# Substitutions in a minibinder for an archaeal Nudix protein

The target is an archaeal Nudix hydrolase domain-containing protein, possibly just one domain of it.

Target sequence: MPIKKCIVAGCMVIEGGRMLMVKHKKLGIWVPPGGHVEENEFPYEAAIRETKEETGIDVELIGDDNVKHTDEAAHTLPEPFVILYENVPYKTQPMHIHFDMVYVGNRIGGEIAANDESTDIRWMSKDEISIMETFPNVREVALKALERYGNL

The site takes in target residues Lys26 to Ile29, Asn87 to Gln93, and Glu133 to Arg139, mostly loops and strands. The 94-residue binder meets it chiefly through its fourth helix.

Starting binder: NKYKAAAKKLFEKLLAKAKALGASKKYLDKAKAKFKELYPKMTAENAGELFKELMQYAYEELMKDDDDPDDDNADNIAQLIFYYYPNMMSIMRQ

Predicted complex (target, then binder):
Amino acid sequence: MPIKKCIVAGCMVIEGGRMLMVKHKKLGIWVPPGGHVEENEFPYEAAIRETKEETGIDVELIGDDNVKHTDEAAHTLPEPFVILYENVPYKTQPMHIHFDMVYVGNRIGGEIAANDESTDIRWMSKDEISIMETFPNVREVALKALERYGNL
Amino acid sequence: NKYKAAAKKLFEKLLAKAKALGASKKYLDKAKAKFKELYPKMTAENAGELFKELMQYAYEELMKDDDDPDDDNADNIAQLIFYYYPNMMSIMRQ
């Protein structure tokens, strides 16, 4: 009974006190953009890539830098806002565990673009997030992120 | 009252989304029948426990159902069940 373990990454993109949300095509719930980390890809790269692919938005990741370091061999990356352990049930295979790296970012370019998935994409206010159809953890984490970063 | 109303609303959304993903009529009818059994028993105090029982039943019947849609849709139906249970618990904590 092997449980499948996956690393996933996403980005809560904040601009003007609003957060970018995508309506999950199959589940019909609102979530920040994100997805599985690919082969030979780091989680922060996946967060940026998935945001661009799903929404058309270019982002830079932000976070509180407790330690800043840059030299010829290494540099500090923004930390995830939170890392979540998520149980994802399946019918056709064993349950998956998602190790979910949740970043915060701001828009540095791009425009919301419709894609072939017929995804609904919105910049949501705090009030809209409070009532949107989503997982409680997504709502709570999103609201905490807006509290910390919503005035940027 | 409002917890009982919330349970009904969430279950009806589950059924509508499962149907849209191709859940069999046999499965949907079994889930509806279970809801009709449990719903009259719901009170503010036990709504969470009875909703858990309903979601467990819906999951178990999904696993037995031979008229599944394609693999992706069947998996998403399983995931809807685990979406709606935490939402009900969140409402009850308010």

None of these binders has been made or tested, so every structure and binding effect is a prediction. Each step is compared with the baseline, the best design so far.

## F82W

What does a larger ring do at binder position 82? F82W is expected to help. Phe82, on helix 4, rests against target Pro89, while tryptophan also reaches target Asn87. The broader ring probably covers more of this surface, and it enters the baseline.

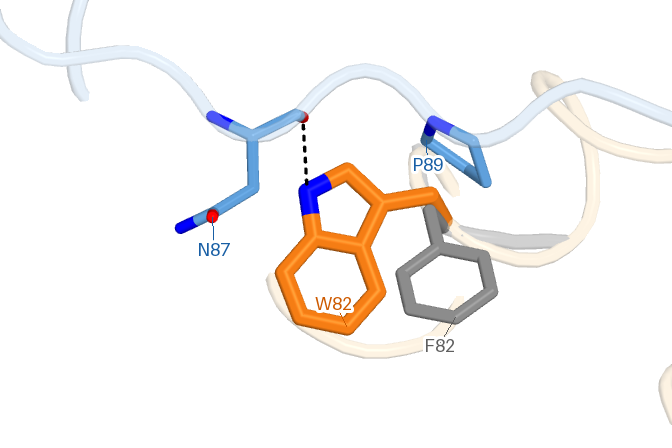
F82W beside target Asn87 and Pro89, with the old side chain gray, the new one orange and target residues blue. In every panel, a dashed line is a polar contact in that particular model; the text counts only contacts that most of the models share.

## K17Y and L80V

How does the binder respond to K17Y in helix 1 with L80V in helix 4? Computed binding falls sharply, and the baseline stays. Lys17 hydrogen-bonds to the backbone of target Leu27, and binder Leu80 leans on the same residue. Removing the amine and shortening the leucine may loosen that hold, but the variant has no reliable placement, and neither substitution can be singled out.

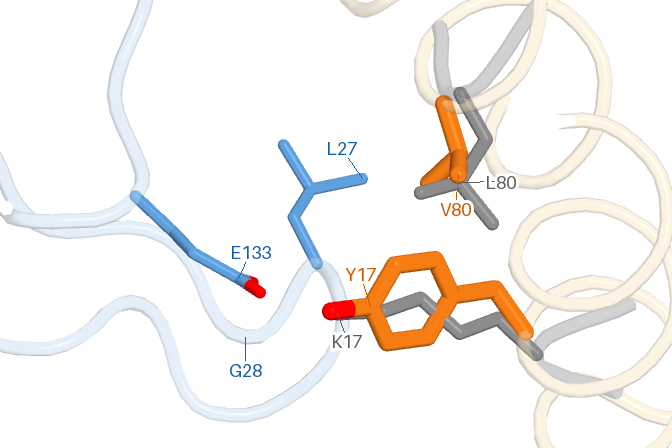
K17Y and L80V, overlaid on the earlier pose, with target Leu27, Gly28 and Glu133.

## D72N and Q79D

What happens when D72N and Q79D move a negative charge along helix 4? The result is a far poorer predicted binder and is dropped. Binder Asp72 forms a salt bridge with target Lys26, while Gln79 touches target Val88 and Pro89 and hydrogen-bonds to the latter's backbone. The variant's position is uncertain. Neutral asparagine cannot keep the salt bridge, and aspartate is shorter than glutamine and lacks its donor group, so either could matter.

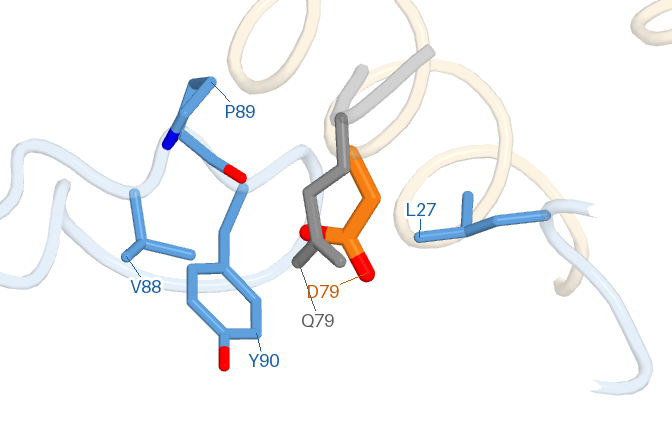
Q79D, overlaid on the earlier pose, with target Leu27, Val88, Pro89 and Tyr90.

## Y83F

What follows from removing the hydroxyl of binder Tyr83? With Y83F, computed binding goes up. Tyrosine lies against target Ile29, Thr134 and Phe135 and hydrogen-bonds to the Thr134 backbone. Phenylalanine gives up that bond but keeps the packing and adds target Glu133, which also gains a hydrogen bond from binder Tyr84. The ring seems to matter more than the hydroxyl, and Phe83 is carried forward.

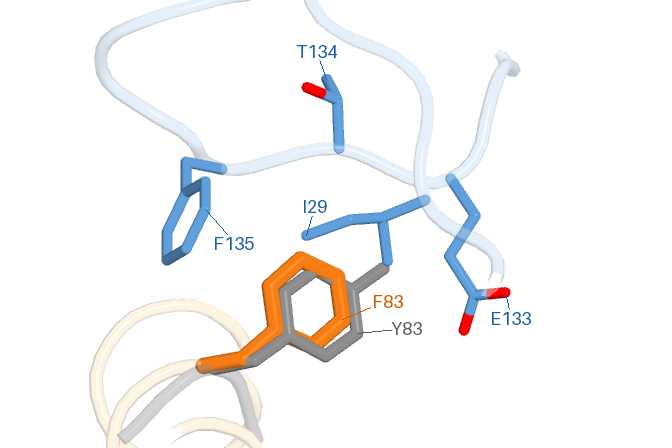
Y83F among target Ile29, Glu133, Thr134 and Phe135.

## A78V

How does valine fare at position 78 of helix 4? A78V leaves predicted binding about level and is not kept. Alanine touches target Tyr90, and valine extends to Pro89 and Lys91. However, binder Leu62 and Ala74 lose their packing with Lys91, and Gln79 with target Val88, so gains and losses may cancel.

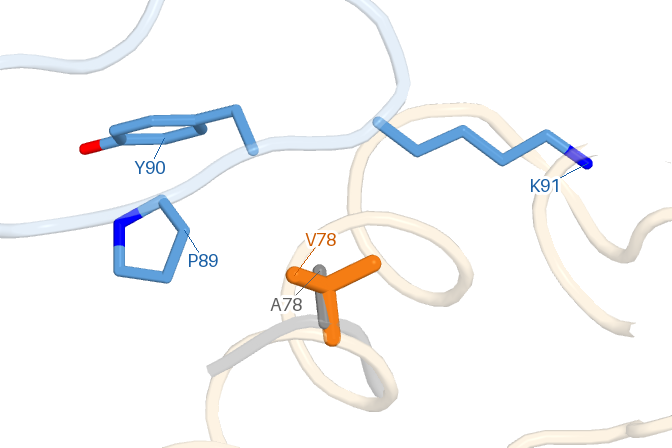
A78V beside target Pro89, Tyr90 and Lys91.

## W82Q and F83Y

What do W82Q and F83Y do together? They are expected to hurt badly, so the baseline stands. Gln82 still meets target Pro89, but without a ring's broad face. Tyr83 touches target Pro89 and Phe135, losing Ile29, Glu133 and Thr134. Binder Tyr84 and Ser90 also let go of target Glu133 and Pro136, respectively, suggesting that this end of the helix shifts.

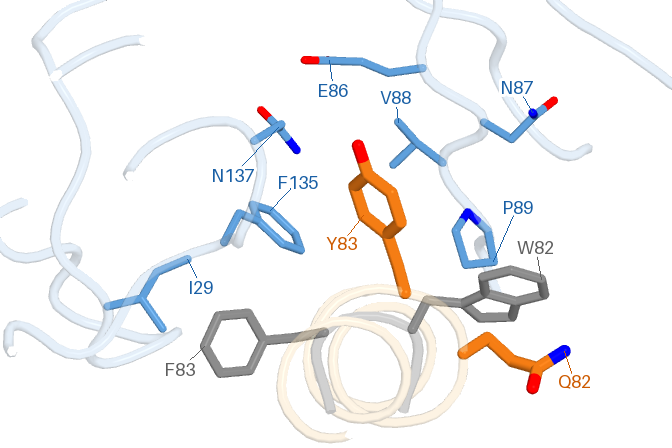
W82Q and F83Y with target Ile29, Asn87, Pro89, Phe135 and nearby residues.

## D75P and S90E

Where do D75P and S90E, both in helix 4, take the design? Computed binding drops steeply, with no dependable pose, and both are discarded. Binder Asp75 hydrogen-bonds to the backbone of target Lys91 and Thr92 and to the Thr92 side chain, while Ser90 touches target Pro136. Proline cannot supply those bonds and tends to disrupt helices, making it a plausible cause, though the new glutamate may contribute.

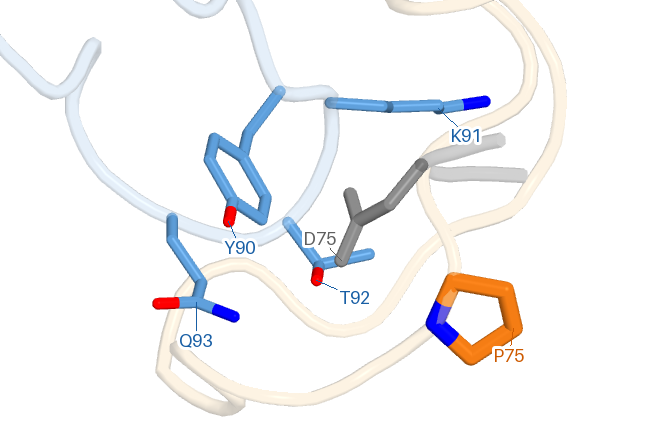
D75P, overlaid on the earlier pose, with target Tyr90, Lys91, Thr92 and Gln93.

## D65T

What is the effect of D65T, in the loop before helix 4? Predicted binding hardly moves, and Asp65 stays. Both residues hydrogen-bond to target Lys91 through their own backbone, which probably makes the side chain unimportant.

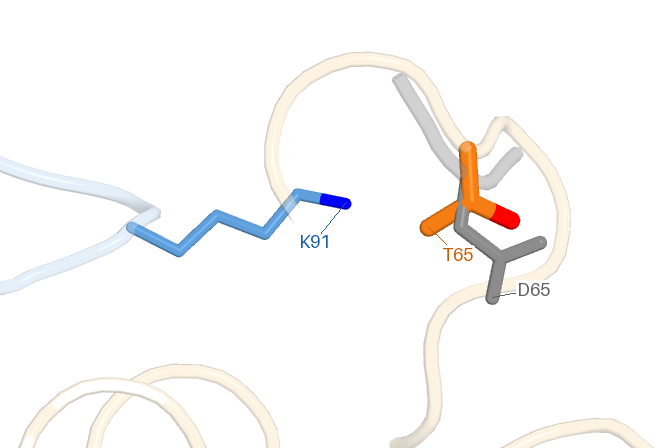
D65T next to target Lys91.

## N87F

How does an aromatic ring fare at binder position 87? N87F gives a much poorer predicted binder and is set aside. Asparagine, late in helix 4, sits against target Pro136, whereas phenylalanine meets Glu133 instead. The ring may be too bulky for the original spot.

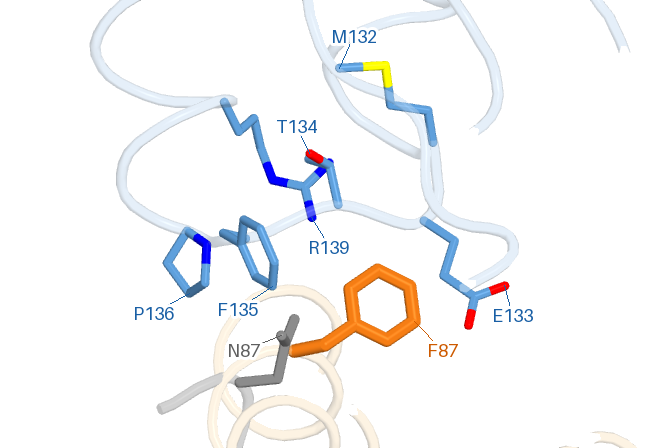
N87F near target Glu133, Thr134, Phe135, Pro136 and Arg139.

## K2R and P86S

What comes of pairing K2R with P86S? The pair is expected to help, and both join the baseline. Neither lysine nor arginine at position 2, in helix 1, has a lasting target contact, and Ser86 touches target Pro136 just as proline does. The contacts do not explain the gain. Replacing a proline may ease helix 4, but neither substitution is tried alone.

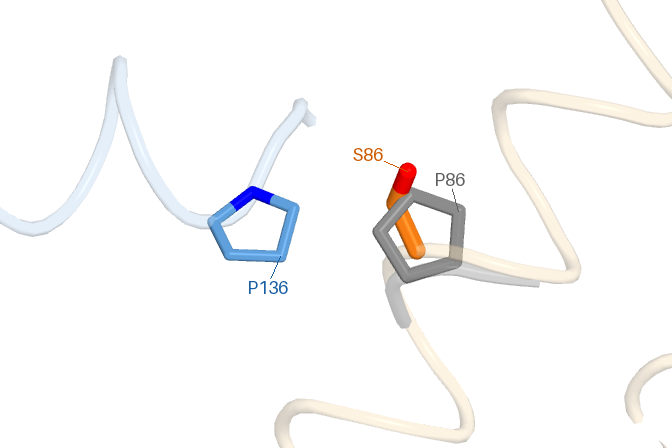
P86S against target Pro136.

## S90Y

What does tyrosine do at binder position 90? S90Y makes little difference to computed binding and is left out. It keeps serine's contact with target Pro136 and adds packing and a hydrogen bond with Glu140. At the edge of the site, that bond may gain little over bonding to water.

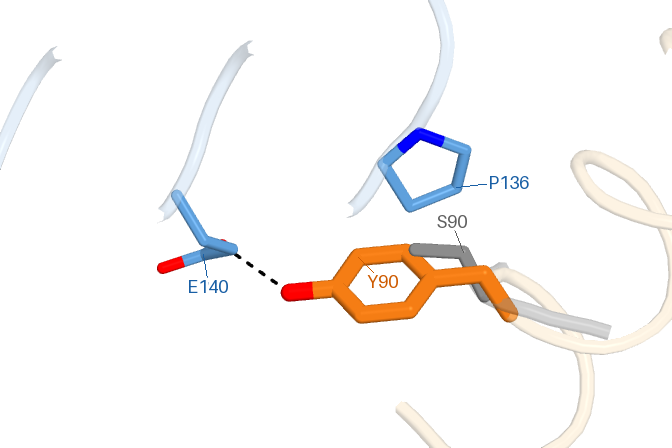
S90Y with target Pro136 and Glu140.

## N76D and F83S

How do N76D and F83S affect helix 4? Computed binding goes far down, and the baseline holds. Asp76 touches target Lys26 and Leu27, as asparagine does, but Ser83 retains only target Phe135 from the ring's patch. Salt bridges also vanish between binder Lys13 and target Glu133, and between binder Asp72 and target Lys26. Losing the ring is a likely cause, although the added charge cannot be cleared.

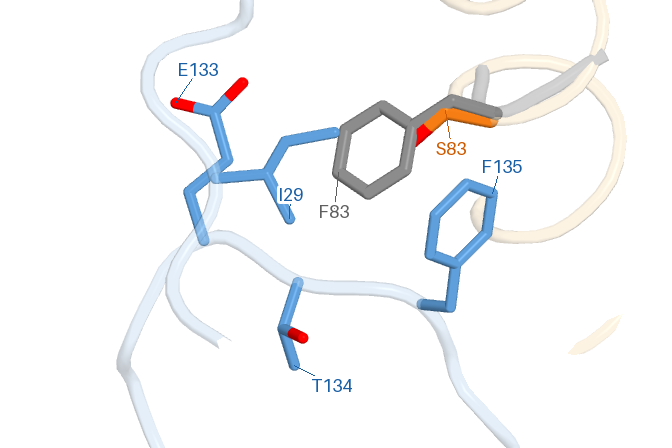
F83S among target Ile29, Glu133, Thr134 and Phe135.

## K9V

What does K9V change in helix 1? Predicted binding is much the same, and Lys9 remains. Neither side chain keeps in contact with the target, which probably explains the indifference.

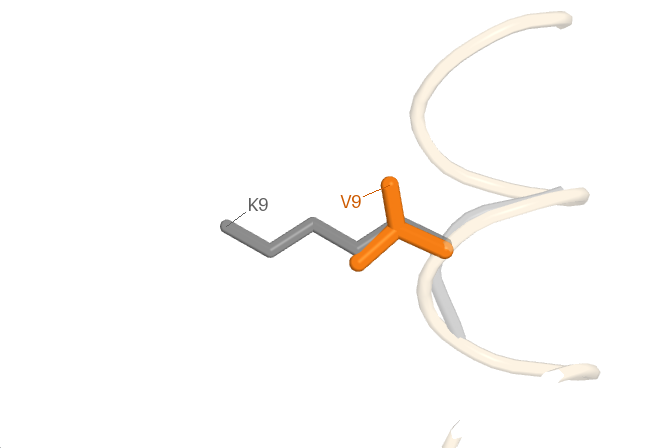
K9V, with no target residue near enough to draw.

## D71Q

How does D71Q play out early in helix 4? It is an about equal predicted binder and is not adopted. Aspartate and glutamine both rest against target Thr92, so this contact seems not to need a charge.

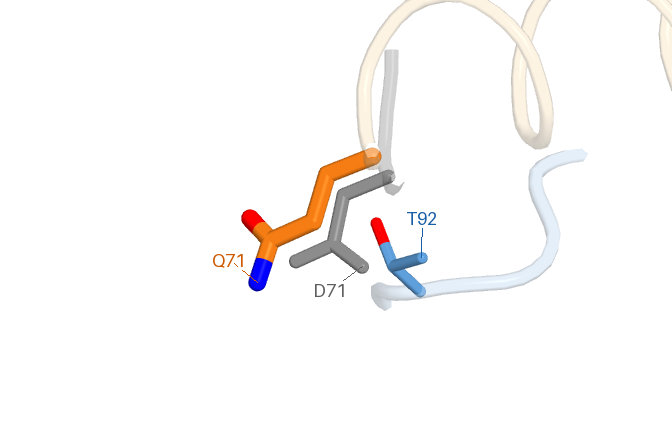
D71Q beside target Thr92.

## F83Y

What does F83Y do on its own? Computed binding holds steady, and Phe83 stays. Tyrosine preserves the packing with target Ile29, Thr134 and Phe135 and hydrogen-bonds to Glu133 and the Thr134 backbone. Binder Trp82 gains target Phe135, but binder Lys17 and Tyr84 lose their links to Glu133, perhaps an even trade.

Phenylalanine's earlier advantage therefore seems to depend on context. The result also points toward W82Q in the earlier paired loss, although the baseline has since changed.

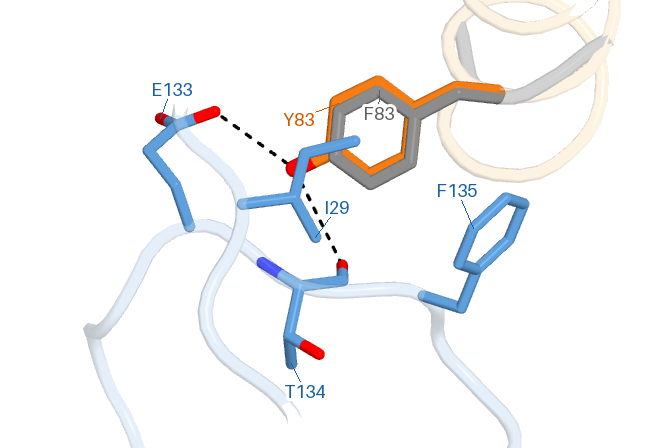
F83Y among target Ile29, Glu133, Thr134 and Phe135.

## N87L

What about leucine at binder position 87? N87L has no clear effect on predicted binding, so Asn87 is retained. Leucine loses asparagine's hydrogen bond to the target Thr134 backbone but, unlike phenylalanine, stays against Pro136. Size may count for more than polarity here.

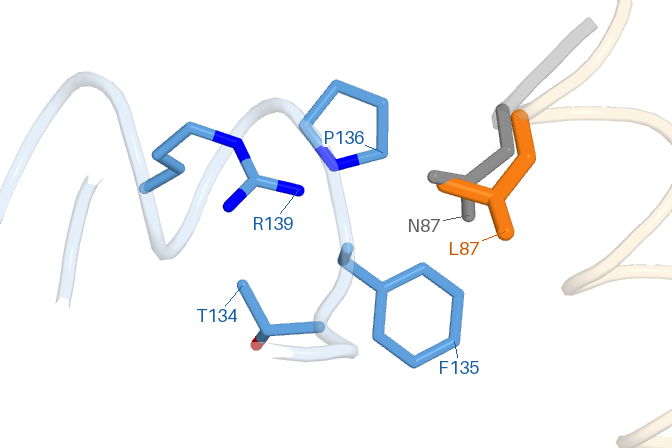
N87L near target Thr134, Phe135, Pro136 and Arg139.

## The resulting design

The best design carries K2R, F82W, Y83F and P86S. It is a far better predicted binder than the starting one, with a confidently modelled interface.

Final binder: NRYKAAAKKLFEKLLAKAKALGASKKYLDKAKAKFKELYPKMTAENAGELFKELMQYAYEELMKDDDDPDDDNADNIAQLIWFYYSNMMSIMRQ

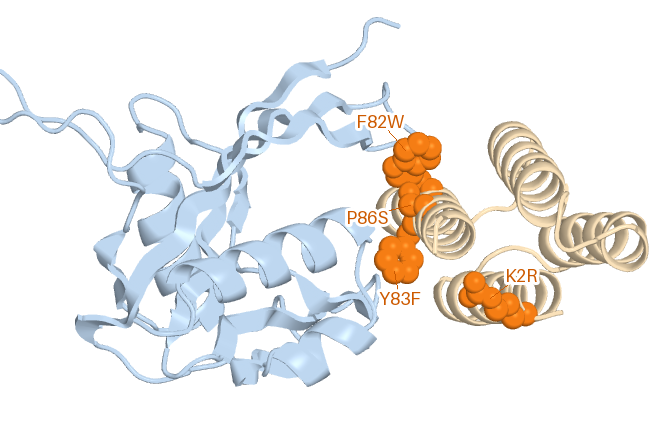
The whole final complex, with the target pale blue, the binder pale orange and substituted side chains as orange spheres.

## What this target wants

The predictions favor aromatic side chains on binder helix 4: tryptophan at 82 over target Asn87 and Pro89, and phenylalanine, or in some contexts tyrosine, at 83 against target Ile29, Thr134 and Phe135. Beside target Pro136, they favor a modest side chain at binder position 87 and, tentatively, serine over proline at 86.

They also support keeping binder Lys17, Asp75 and Gln79 for hydrogen bonds to the target backbone, Asp72 opposite target Lys26, and Leu80 against target Leu27, although that evidence comes from paired substitutions. Binder positions 9, 65, 71, 78 and 90 tolerate the single replacements tried, without a predicted gain. The changes to avoid appear to be phenylalanine at 87 and, less certainly, removing the ring at 82 or 83 or placing proline at 75.